Student: The target is a bacterial tRNA-binding domain-containing protein.

Its sequence is: MIKPQISYEDFDKVDIRVGKIVKVEDFPQARNPSYKLWIDFGSEIGTKTSSAQIVKNQAREELLNREVACVINFEPKQIGPFRSEVLVLGPNDGSTDPSNWIVLTPLKKAALGSPVR

The starting minibinder is: GANDWGNYTEEDIALDMAYYFFYEMKEAGLAKWTDEEFEENLEKARAYLKKEGYSDAFIERTLELVRELRAQ

Predicted structure:
């Protein structure tokens, strides 16, 4: 079912930026398998954190230094003692695995902090 | 998204915290603990949550969930 129609103003409230993953850690304490990510959005925004359920399809090594699309303007989410500040965007792989999300990356190298419109 | 922000409730926060403590307890030797030792460690978790400013209701729910995880 397609979601209800929205205005451009509604879409524009979502602040989507490109950042680069500069650190990846396992998060074995997480209820669902996750990585802890540190993502550099450039000098204006800085480095932000995320807990992302992306472990099924993506190794830590291939995520390091990868550019990803994130929503940056949610209230931070507390996952145990870890504060998750941004939502890493992506589709799932169609399986039932809760950690089957796949990051979105620009086809070409983008400037850090670039808005996605 | 990489997780579901739209369905993340107070119960989910408590459950995530409970899984965190349960994992830490397993790493610290939970399988070998007496009931007394388990209760001592549960009190450490309570103290941590009080220090971090969580409400009594949230704390008691979190600890209840840890007990449920242990009982599995």
């Amino acid at each position: 079912m397609i979601k209800p129609q929205i205005s451009y103003e509604d879409f524009d409230k979502v602040d989507i930026r490109v950042g680069k993953i500069v650190k990846v850690e396992d998060f074995p304490q997480a209820r669902n398998p996750s990585y802890k990510l540190w993502i550099d959005f450039g000098s204006e925004i800085g480095t932000k954190t995320s807990s992302a359920q992306i472990v099924k399809n993506q190794a830590r090594e291939e995520l390091l230094n990868r550019e990803v699309a994130c929503v940056i303007n949610f209230e931070p989410k507390q996952i145990g003692p870890f504060r998750s500040e941004v939502l890493v965007l992506g589709p799932n792989d169609g399986s039932t695995d809760p950690s089957n999300w796949i990051v979105l990356t620009p086809l070409k190298k983008a400037a850090l902090g670039s808005p996605v419109r | 998204g990489a997780n579901d922000w739209g369905n993340y409730t107070e119960e989910d926060i408590a459950l995530d915290m409970a899984y965190y403590f349960f994992y830490e307890m397993k790493e610290a030797g939970l399988a070998k603990w007496t009931d007394e030792e388990f209760e001592e460690n549960l009190e450490k978790a309570r103290a941590y949550l009080k220090k971090e400013g969580y409400s009594d209701a949230f704390i008691e729910r979190t600890l209840e969930l840890v007990r449920e995880l242990r009982a599995q």

Tutor: Every structure and binding effect we discuss is a computed prediction, not a measurement.

Student: What does the binder substitution Tyr19→Glu do?

Tutor: This candidate is predicted to bind far worse than the parent, meaning the best design so far. Tyr19, in the binder's first helix, rests against target Arg31. Glutamate offers an opposite charge, yet no reliable binding mode emerges, suggesting that charge cannot replace the ring.

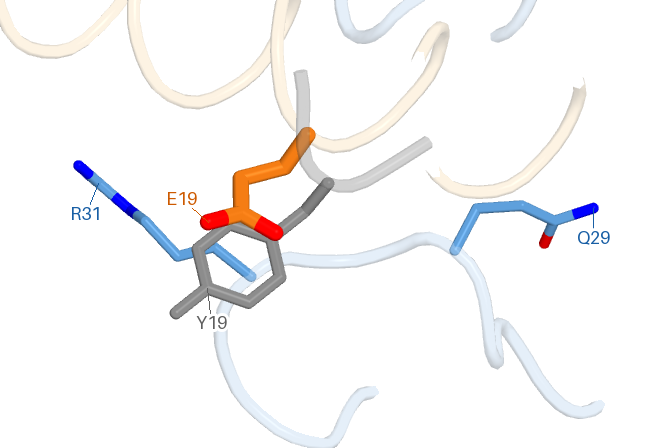
Tyr19→Glu near target Gln29 and Arg31, with the old side chain gray, the new one orange and target residues blue. Only one of the repeated predictions is pictured each time, with dashes for its possible hydrogen bonds; the text goes by what most predictions agree on, which may be fewer bonds.

Student: What about Trp5→Tyr with Tyr20→Leu?

Tutor: The pair is expected to reduce affinity sharply. The parent's loop residue Trp5 lies against target Phe74, Lys77, Val86 and Leu87, while its helical Tyr20 meets target Gln29 and Pro81. The candidate's placement is uncertain, and neither substitution can be blamed separately.

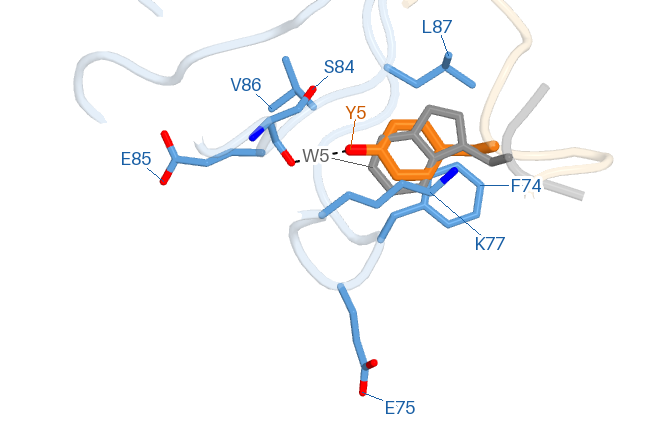
Trp5→Tyr near target Phe74, Lys77, Val86 and Leu87.

Student: And Gly1→Pro with Asn3→His?

Tutor: Together they are predicted to be neutral. Binder Asn3's hydrogen bond to the target's Ser51 backbone disappears, but both new loop residues meet target Trp101, and the histidine also reaches target Leu87. These changes may offset each other, and the parent stays.

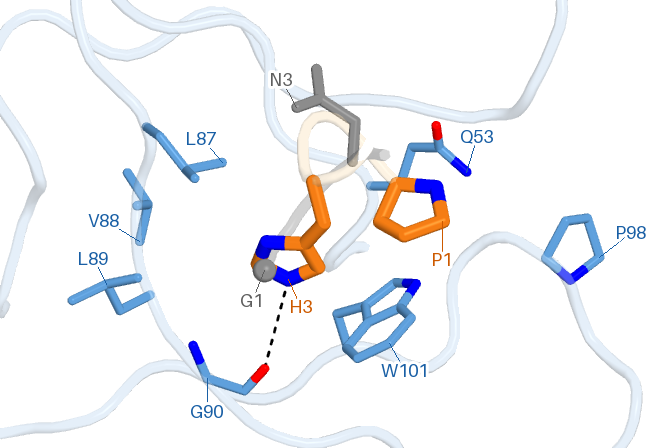
Gly1→Pro and Asn3→His near target Leu87 and Trp101.

Student: How does Tyr20→Asn with Glu24→Thr fare?

Tutor: It is predicted to bind worse. The helix gives up a ring against target Gln29 and Pro81, plus the glutamate that hydrogen-bonds to Gln29. Shorter side chains may not reach, though the complex is too uncertain to confirm that.

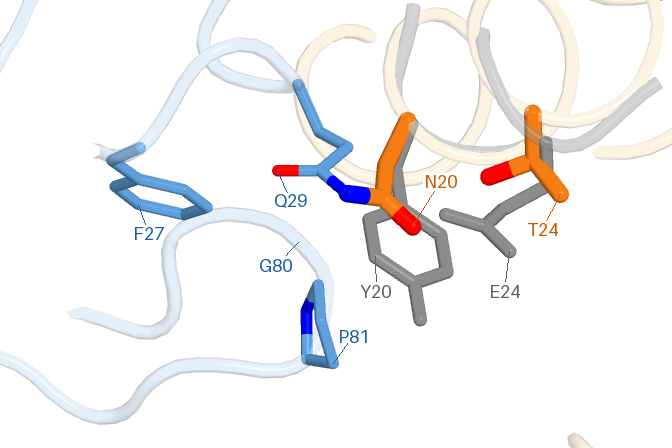
Tyr20→Asn and Glu24→Thr near target Gln29 and Pro81.

Student: Suppose Gly1→Pro accompanies Trp5→Tyr?

Tutor: Predicted binding is about the same, so the parent stays. Binder Pro1 only grazes the target, Tyr5 keeps just target Leu87, and binder Ala2 loses its packing against target Ala52. This tolerance points toward Tyr20→Leu as the likelier problem in the earlier pair.

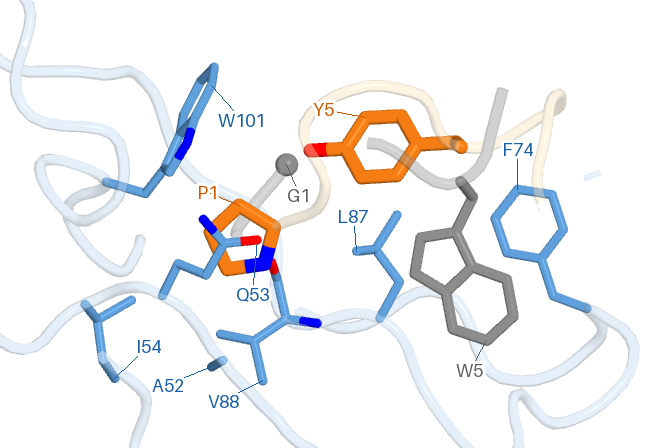
Gly1→Pro and Trp5→Tyr near target Ala52, Gln53, Leu87 and Trp101.

Student: What about Trp5→Phe alone?

Tutor: It is predicted to be neutral and is not kept. Phenylalanine loses target Val86 but still meets Phe74, Lys77 and Leu87, so a smaller aromatic ring seems sufficient for this largely nonpolar patch.

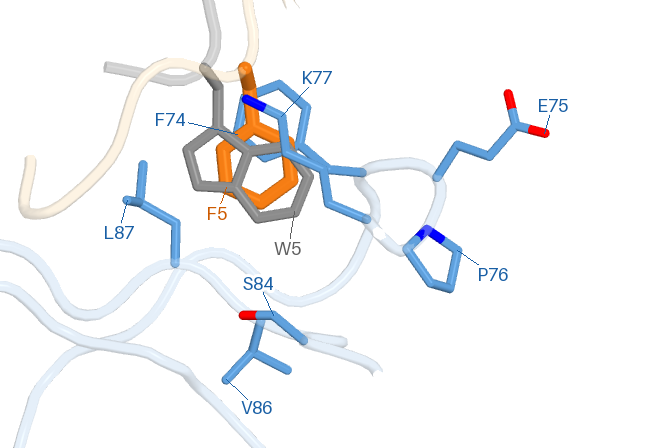
Trp5→Phe near target Phe74, Lys77, Val86 and Leu87.

Student: And Gly1→Ala with Tyr20→Gln?

Tutor: That is expected to hurt badly, and no dependable complex emerges. Binder Gly1 hardly engages the target, so losing the Tyr20 ring from target Gln29 and Pro81 is the more plausible cause, though this pair cannot establish it.

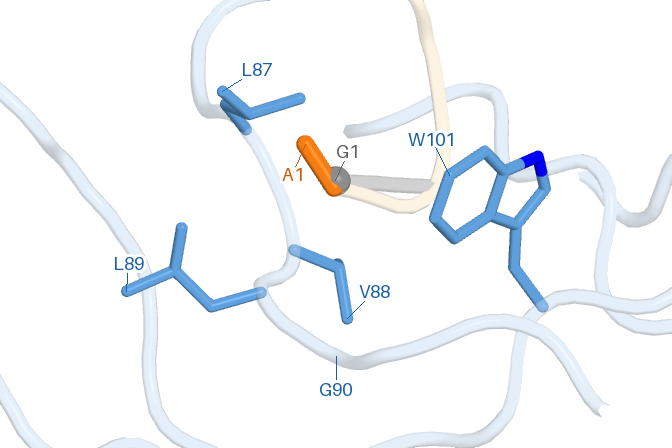
Gly1→Ala near target Leu87, Val88, Gly90 and Trp101.

Student: What does Tyr20→Val do by itself?

Tutor: It is predicted to be deleterious. Valine still meets target Gln29 and Pro81 and adds Gly80, so the contacts alone do not explain it. Perhaps a broad ring covers this loop better; valine's branched side chain also suits helices poorly.

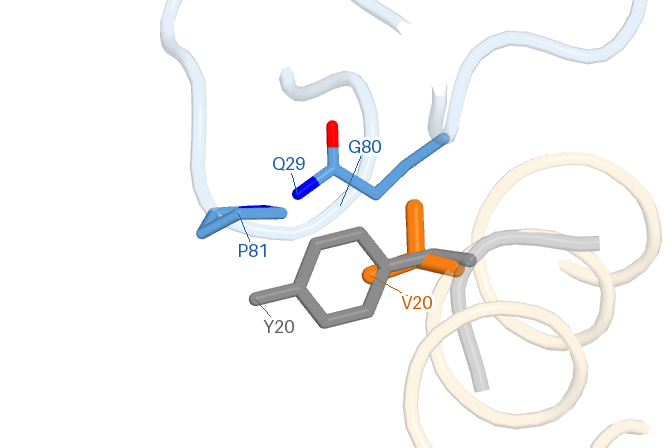
Tyr20→Val near target Gln29, Gly80 and Pro81.

Student: How about Ala2→Asn with Asn3→Gln?

Tutor: This candidate is predicted to bind better and becomes the parent. Binder position 2 gives up target Ala52 and backbone hydrogen bonds to Gln53 and Val88, now only brushing Lys77 and Leu87. Position 3 trades its bond to target Ser51 for contact with Trp101. Glutamine's extra reach may help, but the contacts do not clearly explain the gain, and neither substitution is isolated.

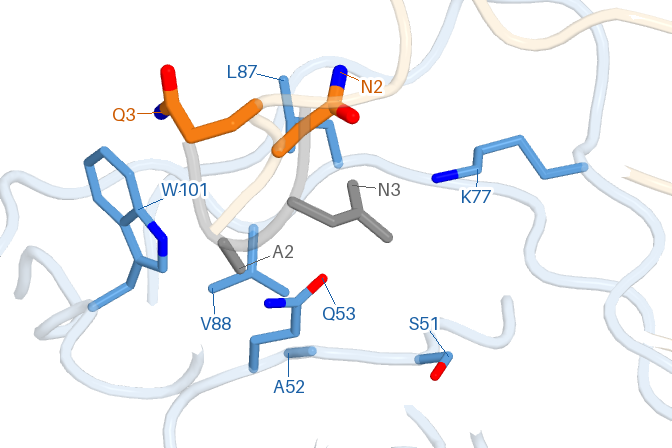
Ala2→Asn and Asn3→Gln near target Ser51, Ala52, Gln53 and Trp101.

Student: On that parent, what does Tyr19→Arg do?

Tutor: A large loss of affinity is expected. Arginine still touches target Arg31 but brings like charges together, and a new backbone hydrogen bond between binder Asp12 and that residue does not compensate. Since glutamate also fares poorly, the shared problem is probably the missing ring.

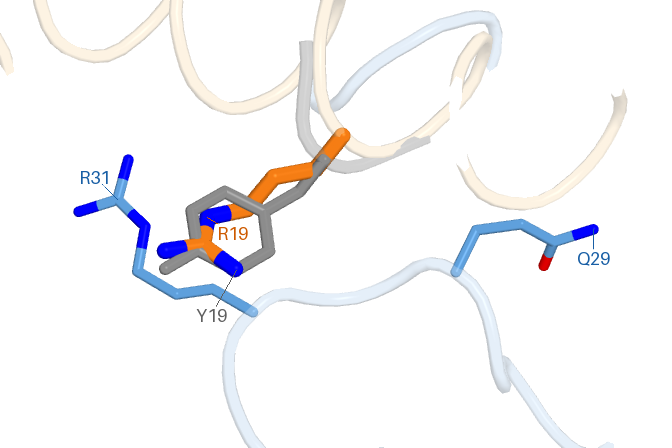
Tyr19→Arg near target Gln29 and Arg31.

Student: And Ile13→Leu, in the same helix?

Tutor: It is expected to hurt. Leucine presses against target Gln78, which isoleucine only skims, and binder Tyr20 gains target Gly80. However, binder Tyr8 loses its hydrogen bond to the Gln78 backbone, which may outweigh the added packing.

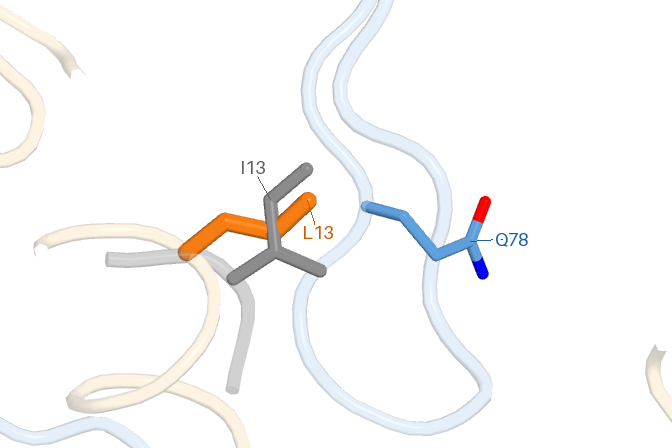
Ile13→Leu near target Gln78.

Student: What happens with Tyr8→Ala?

Tutor: Binding is predicted to be worse. Alanine keeps this loop position in contact with target Lys77 but has no hydroxyl for the Gln78 backbone. That again suggests the hydrogen bond matters, though the ring is lost too.

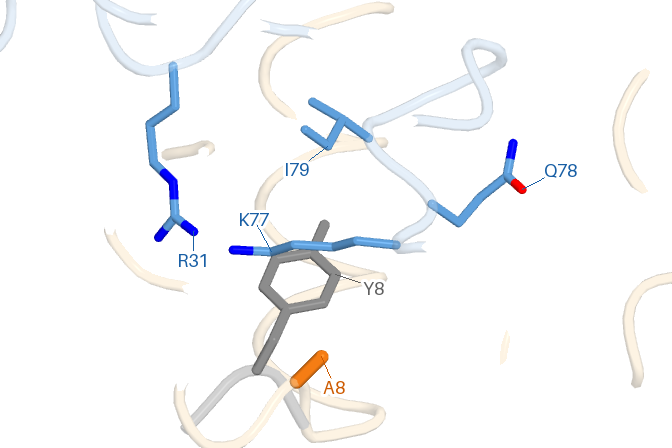
Tyr8→Ala near target Lys77 and Gln78.

Student: And Tyr23→Ile?

Tutor: It is expected to reduce affinity. This helix position keeps target Gln29 but loses Pro28, while binder Tyr19 gains target Gln29 and Ala30. Aromatic rings often stack well on proline, which may be what isoleucine misses.

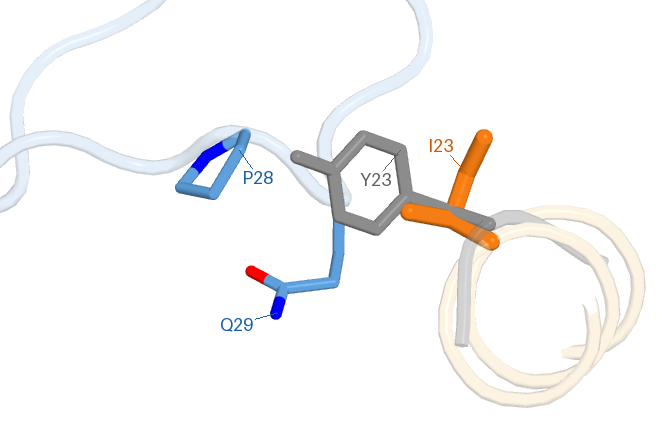
Tyr23→Ile near target Pro28 and Gln29.

Student: What about Asp4→Gly with Tyr23→Gln?

Tutor: The pair is predicted to be deleterious. Binder loop position 4 only grazes target Lys77 either way, while position 23 again loses target Pro28. New contacts from binder Gln3 and Tyr19 do not compensate. The missing ring is a plausible cause, though glycine's flexibility could contribute.

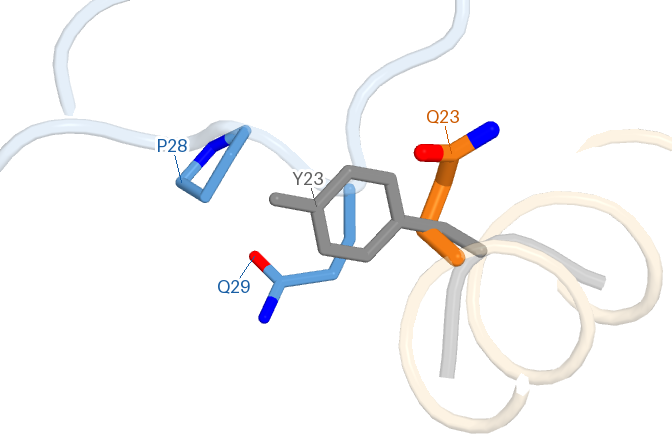
Tyr23→Gln near target Pro28 and Gln29.

Student: How does Trp5→Leu with Tyr19→Asp fare?

Tutor: It is predicted to bind far worse, with no trustworthy placement. The binder loses one ring from the patch around target Phe74 and Leu87, and another from target Arg31. Other Tyr19 variants suggest the latter could suffice, leaving leucine's effect unknown.

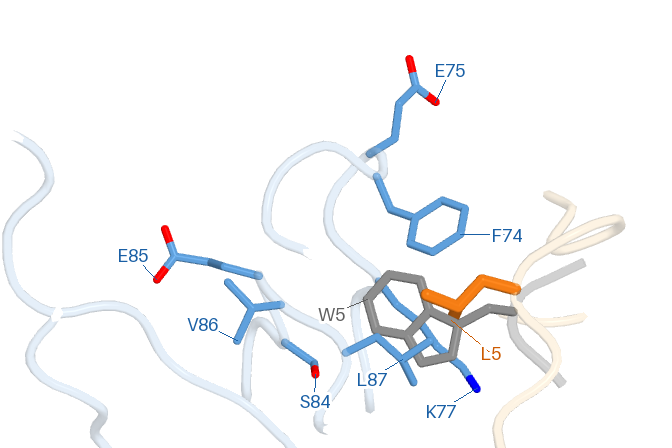
Trp5→Leu near target Phe74, Lys77, Val86 and Leu87.

Student: And Asp16→Leu with Tyr23→Glu?

Tutor: Together they are expected to hurt greatly. The parent's helical Asp16 forms a salt bridge with target Arg31 and touches Ile79. Leucine cannot make that bridge, and glutamate removes the ring beside target Pro28. The resulting complex is uncertain, and the effects cannot be separated.

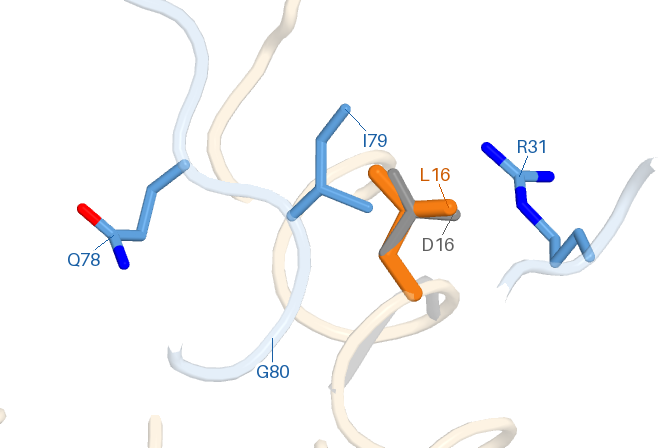
Asp16→Leu near target Arg31 and Ile79, with the candidate overlaid on the parent's pose.

Student: What does Tyr19→Glu do on the current parent?

Tutor: Again, much worse binding is predicted. Here glutamate does lie against target Arg31, and binder Asp16 adds packing there too. Mere contact seems insufficient; arginine's flat, charged group probably favors an aromatic face at this position.

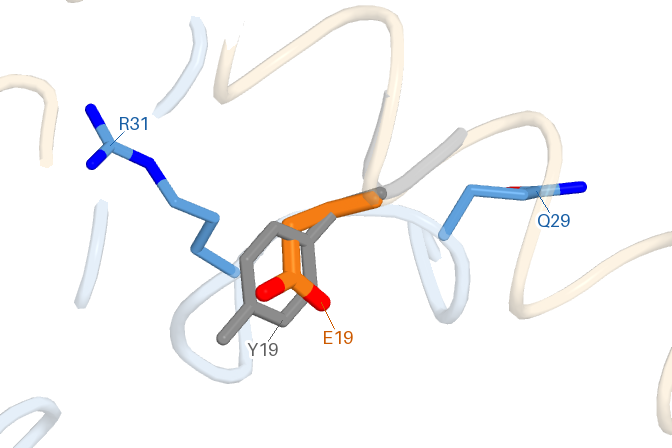
Tyr19→Glu near target Gln29 and Arg31.

Student: What about Met17→Trp?

Tutor: It is expected to enhance affinity, and this candidate becomes the parent. From the first helix, methionine meets target Gly80, whereas tryptophan covers Pro81 as well. Glycine leaves the backbone exposed, so a broad ring can plausibly lie across it and the neighboring proline.

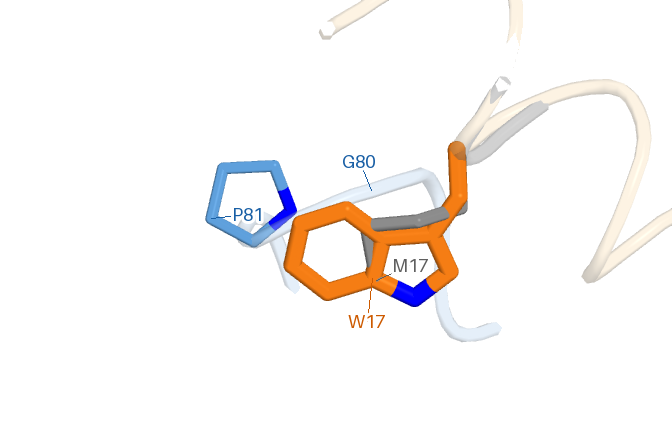
Met17→Trp near target Gly80 and Pro81.

Student: With binder Trp17 present, how does Asp16→Leu with Tyr23→Glu fare?

Tutor: The pair is predicted to be strongly deleterious. The binder shifts: its Leu16 meets target Phe27, Gln29 and Ile79 without the Arg31 salt bridge, and its Glu23 finds no steady partner. Despite new loop contacts, binder Tyr8 loses target Lys77 and its bond to Gln78, and binder Leu15 leaves target Arg31. The replaced residues may together help position the helix.

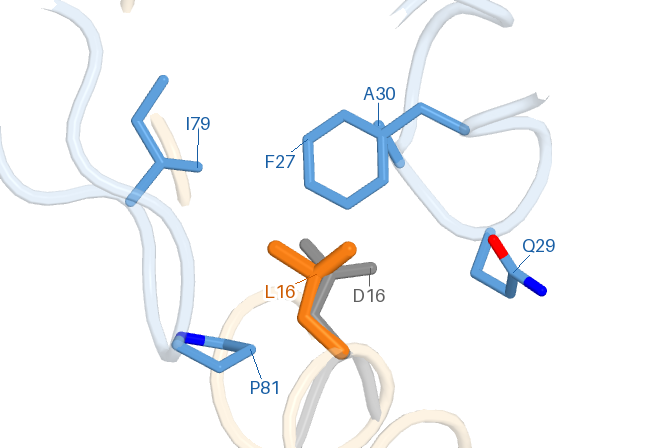
Asp16→Leu near target Phe27, Gln29 and Ile79, with the parent overlaid on the new pose.

Student: Which design is best overall?

Tutor: The one carrying Ala2→Asn, Asn3→Gln and Met17→Trp. It is predicted to bind far better than the start, with a confidently modelled interface.

Its sequence is: GNQDWGNYTEEDIALDWAYYFFYEMKEAGLAKWTDEEFEENLEKARAYLKKEGYSDAFIERTLELVRELRAQ

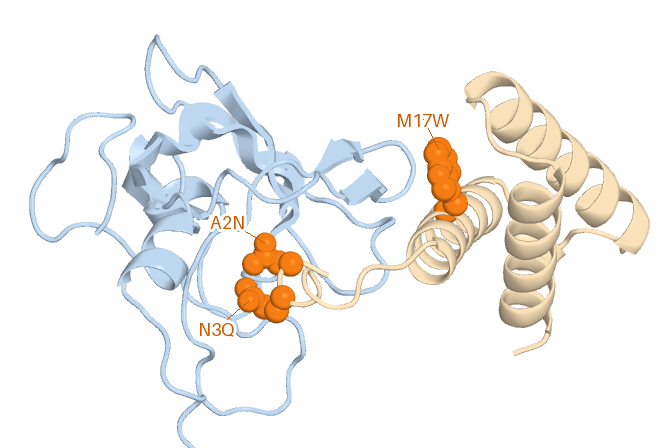
The final complex, with the target pale blue, the binder pale orange and side chains that differ from the start as orange spheres.

Student: What does this target want from a binder?

Tutor: The predictions favor a helix presenting aromatic rings: Trp17 against target Gly80 and Pro81, Tyr19 against target Arg31, Tyr20 against target Gln29 and Pro81, and Tyr23 against target Pro28 and Gln29. Binder Asp12 and Asp16 form salt bridges with that arginine, Leu15 lies against it, and Glu24 hydrogen-bonds to target Gln29, though none of these is tested alone.

In the binder's loop, they favor an aromatic residue at position 5, Tyr8 bonded to the target's Gln78 backbone, and Asn2 with Gln3 as a pair. They disfavor either charge at binder position 19, the smaller nonaromatic residues tried at 8, 20 and 23, leucine at 13, and Leu16 combined with Glu23.